The target was a cadherin domain of human protocadherin-16: LAVAENQPPGTSVGRVFATDRDSGPNGRLTYSLQQLSEDSKAFRIHPQTGEVTTLQTLDREQQSSYQLLVQVQDGGSPPRSTTGTVHVAVLDLNDNSPTF

The starting design was a minibinder of 92 residues: SPNRTYYGPMFQLDMDTGESYNTYIAVDNDTGKKYAEAFDNDTGELLYEVELDISFKVRDVDDYYWDFYNNILILIVDGVTYRFRTVRLDDQ

Backbone model:
């Protein structure tokens, strides 16, 4: 994922989407960030949509990349949990990629 | 290709395998053709690419994702669902 530096808090970074063969796409999955990671303190993830947003203004000179540990839990019986590592690049102001 | 405009990325996690991907819609600036591409999150290797041979504006895309088990890309544009058969590039 990527986000430009110097954007306001609440800026969209991207989306995490998980699939589970038994539960179908997006239907019953819950997303969270592991709170023990220092990098995760600068971001949040929406528990239903997987949208990742900033909680602070990012400065590429201070930190140019972040690693977010995303936990996804299904609603199965028993529930399953999987962790993915999301790399977030902080982009120069003049180097933004187009978004949807 | 260096002459493409990329929209994204999105991160996709397969809960059954633990594999993760960075995914994009790419527009070829020379031809105007559109593609969906998935890269391995760990290696950066391009693993999937499929031409989206329907007429649409990228801003109208509601969602897209891979069904890796069935080798299908699902694309949703203005509430209409399209399915594209895919093949993993390193299997050829």
């Amino acid at each position: 994922l990527a986000v430009a530096e110097n954007q306001p808090p609440g800026t969209s970074v991207g989306r995490v989407f998980a699939t589970d063969r038994d539960s179908g796409p997006n239907g019953r999955l819950t997303y969270s960030l592991q709170q023990l990671s220092e990098d995760s303190k600068a971001f949040r993830i929406h528990p239903q949509t997987g949208e990742v947003t900033t909680l602070q203004t990012l400065d590429r000179e201070q930190q140019s990349s972040y690693q977010l540990l995303v936990q996804v839990q299904d609603g199965g019986s028993p529930p399953r949990s999987t962790t993915g590592t999301v790399h977030v690049a902080v982009l120069d102001l003049n180097d933004n990629s187009p978004t949807f | 290709s260096p002459n493409r405009t990329y929209y994204g990325p999105m991160f996709q996690l397969d809960m059954d395998t633990g594999e993760s991907y960075n995914t994009y819609i790419a527009v070829d600036n020379d031809t105007g053709k559109k593609y969906a591409e998935a890269f391995d999150n760990d290696t950066g290797e391009l693993l999937y690419e499929v031409e989206l041979d329907i007429s649409f504006k990228v801003r109208d895309v509601d969602d897209y994702y891979w069904d890796f088990y069935n080798n299908i890309l699902i694309l949703i544009v203005d509430g209409v669902t399209y399915r594209f058969r895919t093949v993993r590039l390193d299997d050829q």

The site lay along target strand residues V13 to T19 and S81 to H87, together with nearby loops. The binder's second strand paired with the target backbone at R15, F17 and T19. From this strand, binder F11 and L13 covered the adjoining surface, and the next loop placed binder M15 in a pocket that included target A18, L29, V72 and T82. Charged target residues, among them D20, R21 and R80, bordered this end of the site, while target L1 and F100 lay toward the other. All structures and binding effects described here were computed rather than measured, and may be mistaken. Each variant was compared with its parent, the best design up to that point.

## Variant 1: M15→Y, V58→H, Y64→L

Swapping in M15→Y, V58→H and Y64→L was predicted to leave a weaker binder. In the parent, binder M15 occupied the pocket while V58 and Y64 rested against target F100. The variant could not be placed reliably on the target, so the loss could not be traced to either region.

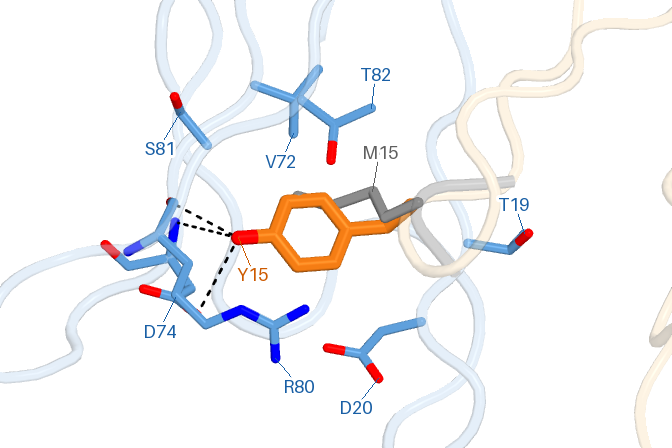
Binder edit M15→Y is shown with the old side chain in gray, the new one in orange and target residues, including D20, V72 and T82, in blue. Each close-up shows one of several predicted models, with close polar atoms joined by dashes; the text goes by what most predictions agree on, which may be fewer bonds.

## Variant 2: F11→H, D14→L

Judged against the parent, F11→H with D14→L conferred greatly diminished predicted binding. Binder F11 had lain against target V16, T85 and V86, whereas binder D14 only grazed target T19. A polar imidazole may have suited the valines poorly, although no dependable bound arrangement emerged to support this inference.

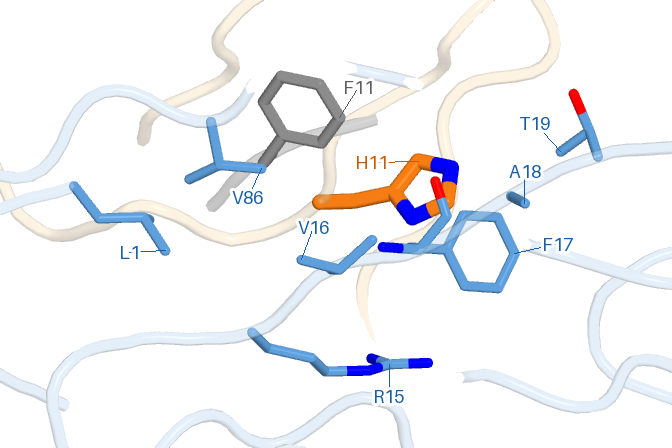
Binder edit F11→H is shown near target V16, F17 and V86, with the variant laid onto the parent's pose.

## Variant 3: Y7→W, W66→L

With Y7→W and W66→L, modelled binding deteriorated relative to the parent. Binder Y7 had leaned on target F100, and binder W66 had brushed target T19. Neither replacement kept a consistent contact. Losing the aromatic contact with F100 may have mattered, as may removing a large side chain from the binder's own sheet.

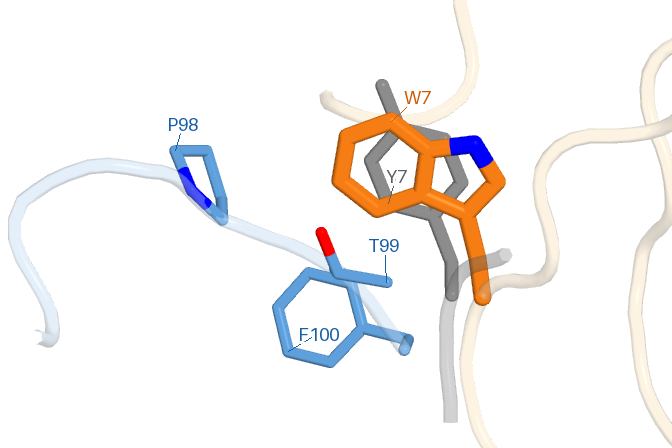
Binder edit Y7→W is shown with target P98, T99 and F100.

## Variant 4: Q12→R, M15→I

The computed effect of Q12→R and M15→I was to weaken binding. Arginine kept the glutamine's contact with target F17. Isoleucine retained the backbone hydrogen bond to target T19 but no longer reached target A18 or L29, suggesting that a short, branched side chain filled the pocket less fully than methionine.

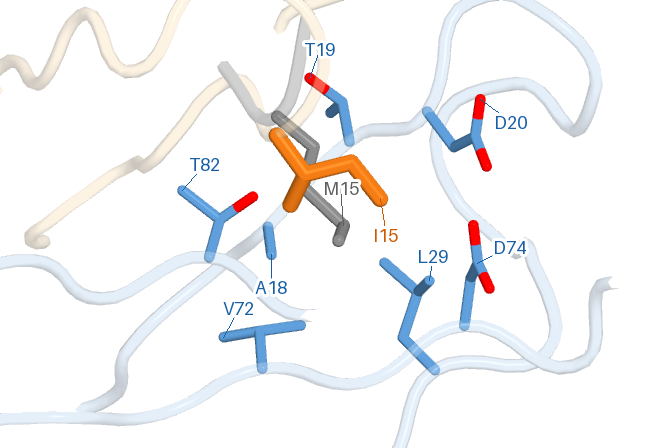
Binder edit M15→I is shown among target A18, L29, V72 and T82.

## Variant 5: F11→Y, L13→Q, M15→L

For the variant carrying F11→Y, L13→Q and M15→L, binding was expected to deteriorate sharply. The edits altered a row of nonpolar binder side chains, including L13, which had covered target A18, T82 and G84. Burying a new hydroxyl and amide could have been costly, but the modelled complex was too uncertain to establish a cause.

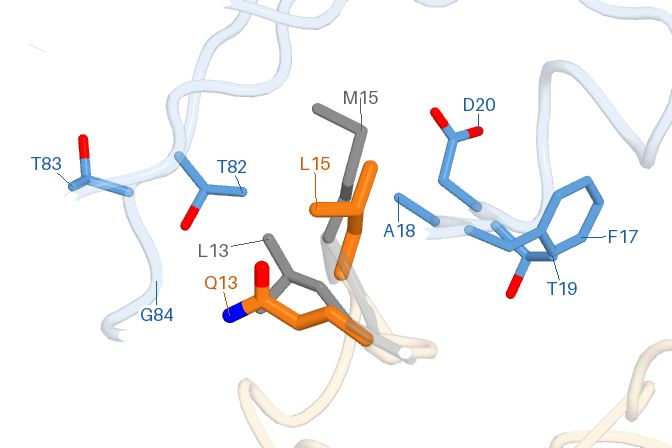
Binder edits M15→L and L13→Q are shown with target A18, T19, T82 and G84.

## Variant 6: M15→Q, D63→A

Introducing M15→Q and D63→A was predicted to give a much weaker binder. Glutamine has roughly the reach of methionine but would bring an amide toward target L29 and V72, and alanine could not keep the salt bridge from binder D63 to target R15. Either change may have contributed; the variant's position on the target remained unresolved.

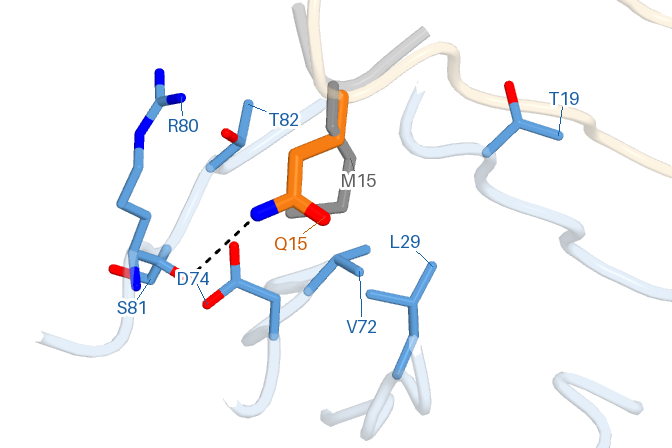
Binder edit M15→Q is shown with target L29, V72, D74 and T82.

## Variant 7: G8→L, Y69→D

Compared with the parent, G8→L and Y69→D conferred greatly improved predicted binding. Binder Y69 had simply rested against target R21, whereas aspartate formed a salt bridge with it, as binder D14 now did too. Binder P9 also gained a backbone hydrogen bond to target R15, and binder M10 reached target F17.

Charge pairing offered the most direct explanation. The new leucine had no lasting target contact, but replacing a flexible glycine could have reshaped the loop leading into the paired strand. Both edits were carried forward in the new parent.

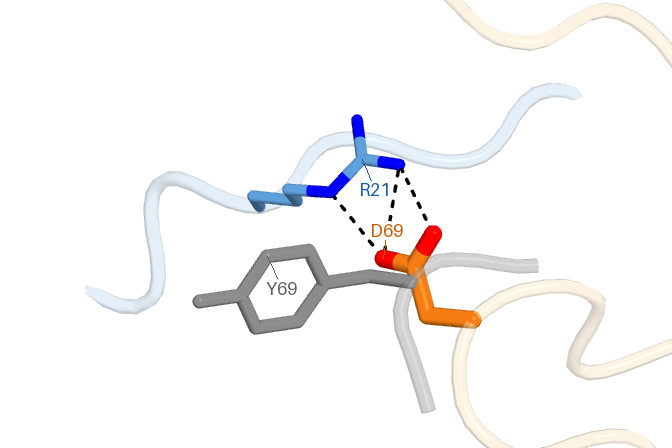
Binder edit Y69→D is shown beside target R21.

## Variant 8: F11→L, M15→L, N41→D

With F11→L, M15→L and N41→D, computed binding fell below that of the new parent. Binder L11 kept the strand pairing and touched target V86, but gave up target V16, G84 and T85. Binder L15 lost contact with target S81 and a backbone hydrogen bond to target T82. Aspartate at binder position 41, lacking asparagine's amide donor, no longer bonded to the backbone of target T85.

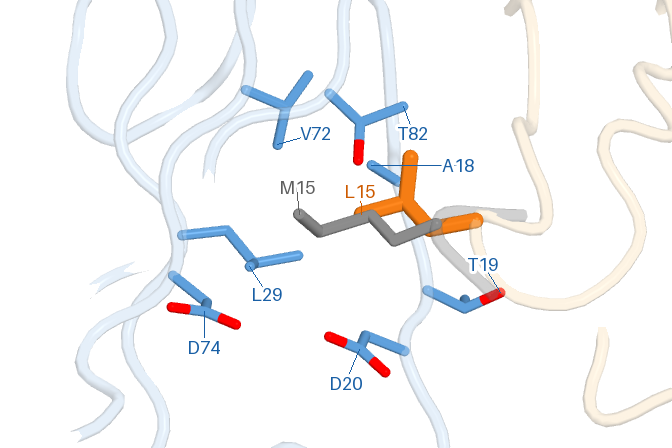
Binder edit M15→L is shown among target A18, L29, V72 and T82.

## Variant 9: L8→N, D69→Y

What L8→N and D69→Y did to predicted binding was weaken it. The restored tyrosine hydrogen-bonded to target R21, but the salt bridges to that arginine from binder positions 14, 16 and 69 disappeared. Neither residue at binder position 8 engaged the target consistently. This supported a role for negative charge at position 69, though the paired edit again prevented a clean attribution.

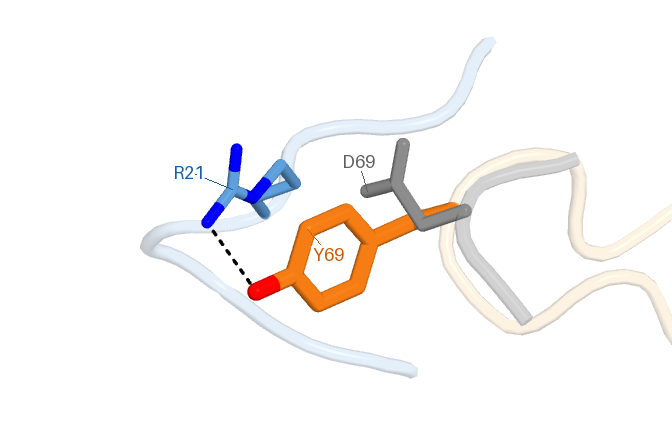
Binder edit D69→Y is shown beside target R21.

## Variant 10: F11→L, M15→L

For the variant with only F11→L and M15→L, binding was expected to deteriorate. The leucines shed the same contacts as in variant 8, and in both variants binder D16 lost its salt bridge to target R80. The pair was therefore unfavorable even without N41→D, perhaps because leucine lacked the reach of the residues it replaced.

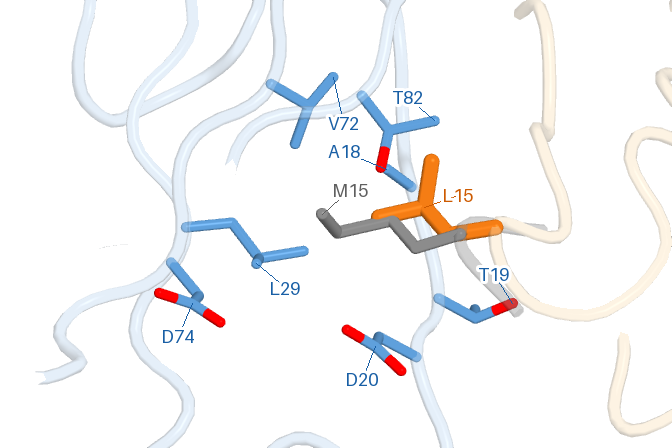
Binder edit M15→L is shown with target T19, D20, V72 and T82.

## Variant 11: M10→Q, M15→R, R59→S

Swapping in M10→Q, M15→R and R59→S left a far weaker binder in the prediction. The new arginine formed salt bridges with target D20 and D74, but also approached the positive charge of target R80. Binder position 10 lost contact with target F17, binder D14 lost its bridge to target R21, and position 59 stayed uninvolved. Repulsion and the cost of stripping water from a charged group may have outweighed the new ion pairs.

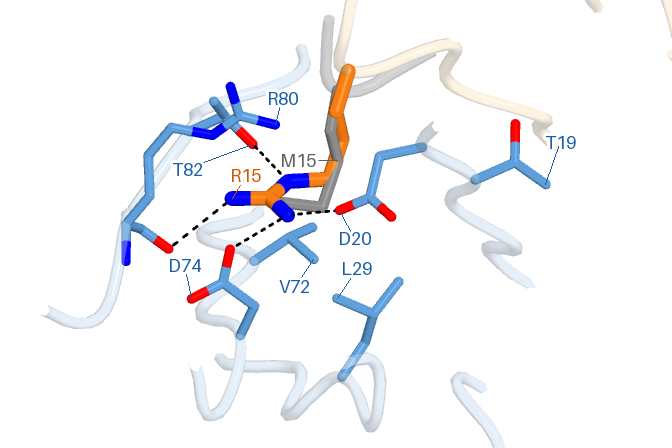
Binder edit M15→R is shown with target D20, D74 and R80.

## Variant 12: D16→W, N22→I

Set against the parent, D16→W with N22→I greatly diminished modelled binding. Binder D16 had formed salt bridges with target R21 and R80 and a hydrogen bond to the R21 backbone. Tryptophan merely lay against target R21 and D22, and the bridge from binder D14 vanished too. Since binder N22 had scarcely met target L1, the missing carboxylate seemed the likelier cause.

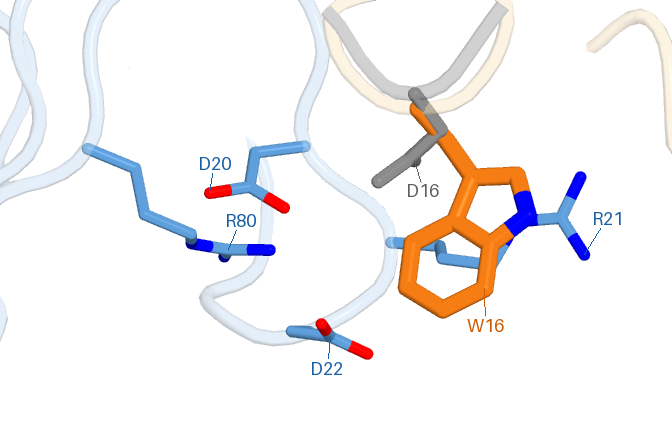
Binder edit D16→W is shown with target D20, R21, D22 and R80.

## Variant 13: Q12→W, M15→Y

With Q12→W and M15→Y, predicted binding deteriorated steeply relative to the parent. Tryptophan maintained contact with target F17, although binder M10 lost its own. Tyrosine hydrogen-bonded to target D74 and the backbone of target R80 and S81, but no longer pressed against target A18. These polar bonds may have been a poor exchange for the fit of a flexible methionine.

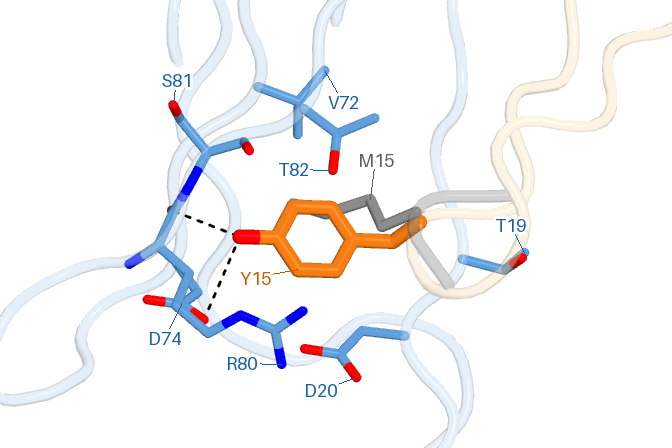
Binder edit M15→Y is shown with target D74, R80, S81 and T82.

## Variant 14: F11→A, Y65→F

The modelled effect of F11→A and Y65→F was to weaken binding. Alanine preserved the strand pairing and touched target L1 and V86, but lost target V16, G84 and T85. Binder M15 and D16 also lost bonds to target T82 and R80, respectively. The ring at binder position 65 still met target F17, so reduced packing at position 11 was the more plausible explanation.

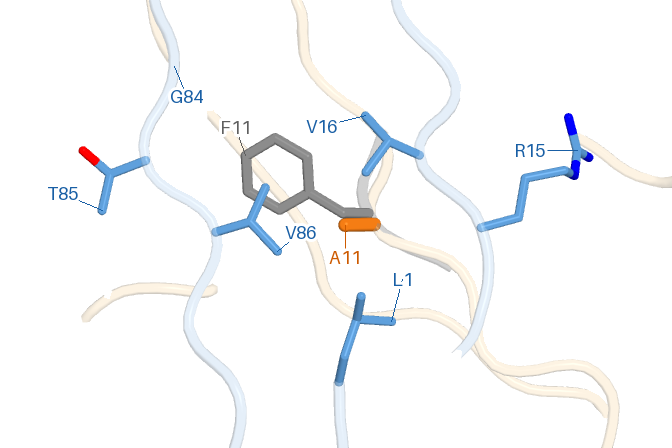
Binder edit F11→A is shown with target V16, G84, T85 and V86.

## Variant 15: F11→L, Q12→M, M15→Y

For the combination of F11→L, Q12→M and M15→Y, binding was expected to decline. Leucine kept the backbone pairing, but its side chain met only target V16, while binder M12 continued the contact with target F17. Tyrosine again bonded to target D74 and R80 and withdrew from target A18. A poorer fit at binder position 11, 15 or both could have accounted for the result.

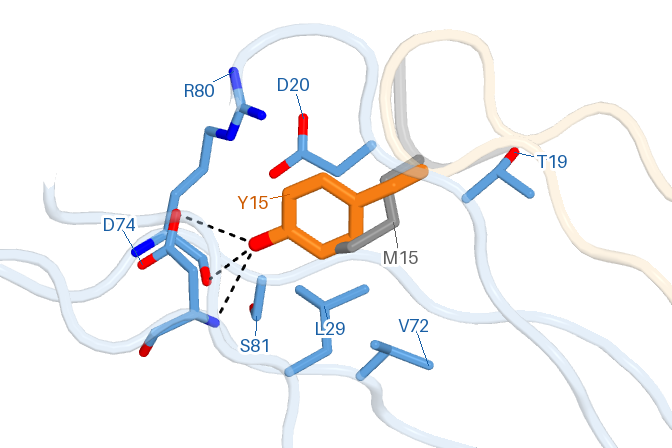
Binder edit M15→Y is shown with target L29, V72, D74 and R80.

## Variant 16: F11→M, S20→A, F39→L

Introducing F11→M, S20→A and F39→L was predicted to yield a stronger binder. Methionine retained the strand pairing and reached target V16, G84 and V86, more of the phenylalanine's footprint than leucine had covered. Binder N41 gained a backbone hydrogen bond to target H87. Binder positions 20 and 39 had no persistent target contact before or after, but could have acted through the fold, so no single edit could be credited. All three were retained.

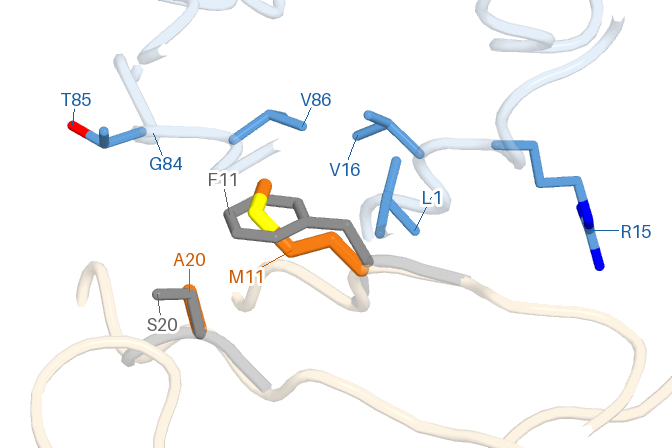
Binder edits F11→M and S20→A are shown with target L1, V16, G84 and V86.

## The final design and the target's preferences

Variant 16 was the best design overall. It carried G8→L, F11→M, S20→A, F39→L and Y69→D, and was predicted to bind far better than the starting design, through a confidently modelled interface.

Its sequence was: SPNRTYYLPMMQLDMDTGEAYNTYIAVDNDTGKKYAEALDNDTGELLYEVELDISFKVRDVDDYYWDFDNNILILIVDGVTYRFRTVRLDDQ

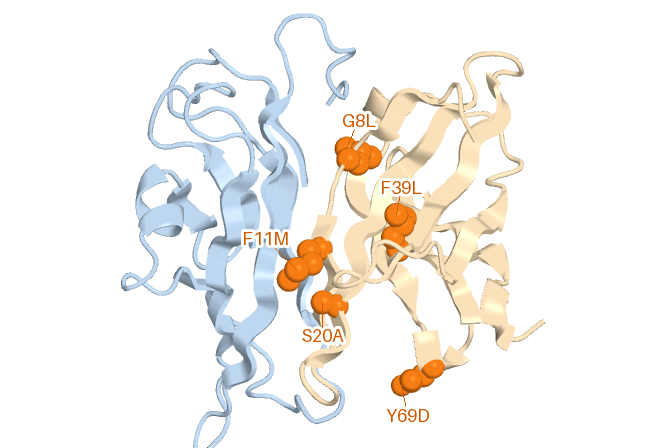
The final complex is shown with the target in pale blue, the binder in pale orange and the side chains that differ from the start as orange spheres.

The predictions favored a binder whose backbone, from position 9 to 15, paired with target R15, F17 and T19 while presenting nonpolar side chains. The best designs had methionine or phenylalanine at position 11 against target V16 and V86, leucine at 13 over target A18 and T82, and methionine at 15 reaching target L29 and V72. Around this core, they placed aspartates at binder positions 14, 16 and 69 near target R21, with D16 also engaging target R80. They also kept binder D63 opposite target R15 and binder N41 beside target T85.

The predictions disfavored variants with shorter or more polar side chains at binder position 11, a polar residue at 13, or no acid at 16 or 69. Every variant that replaced binder M15 fared worse, even when it added hydrogen bonds or salt bridges. Because the edits always came in combination, these preferences for individual positions remained inferences.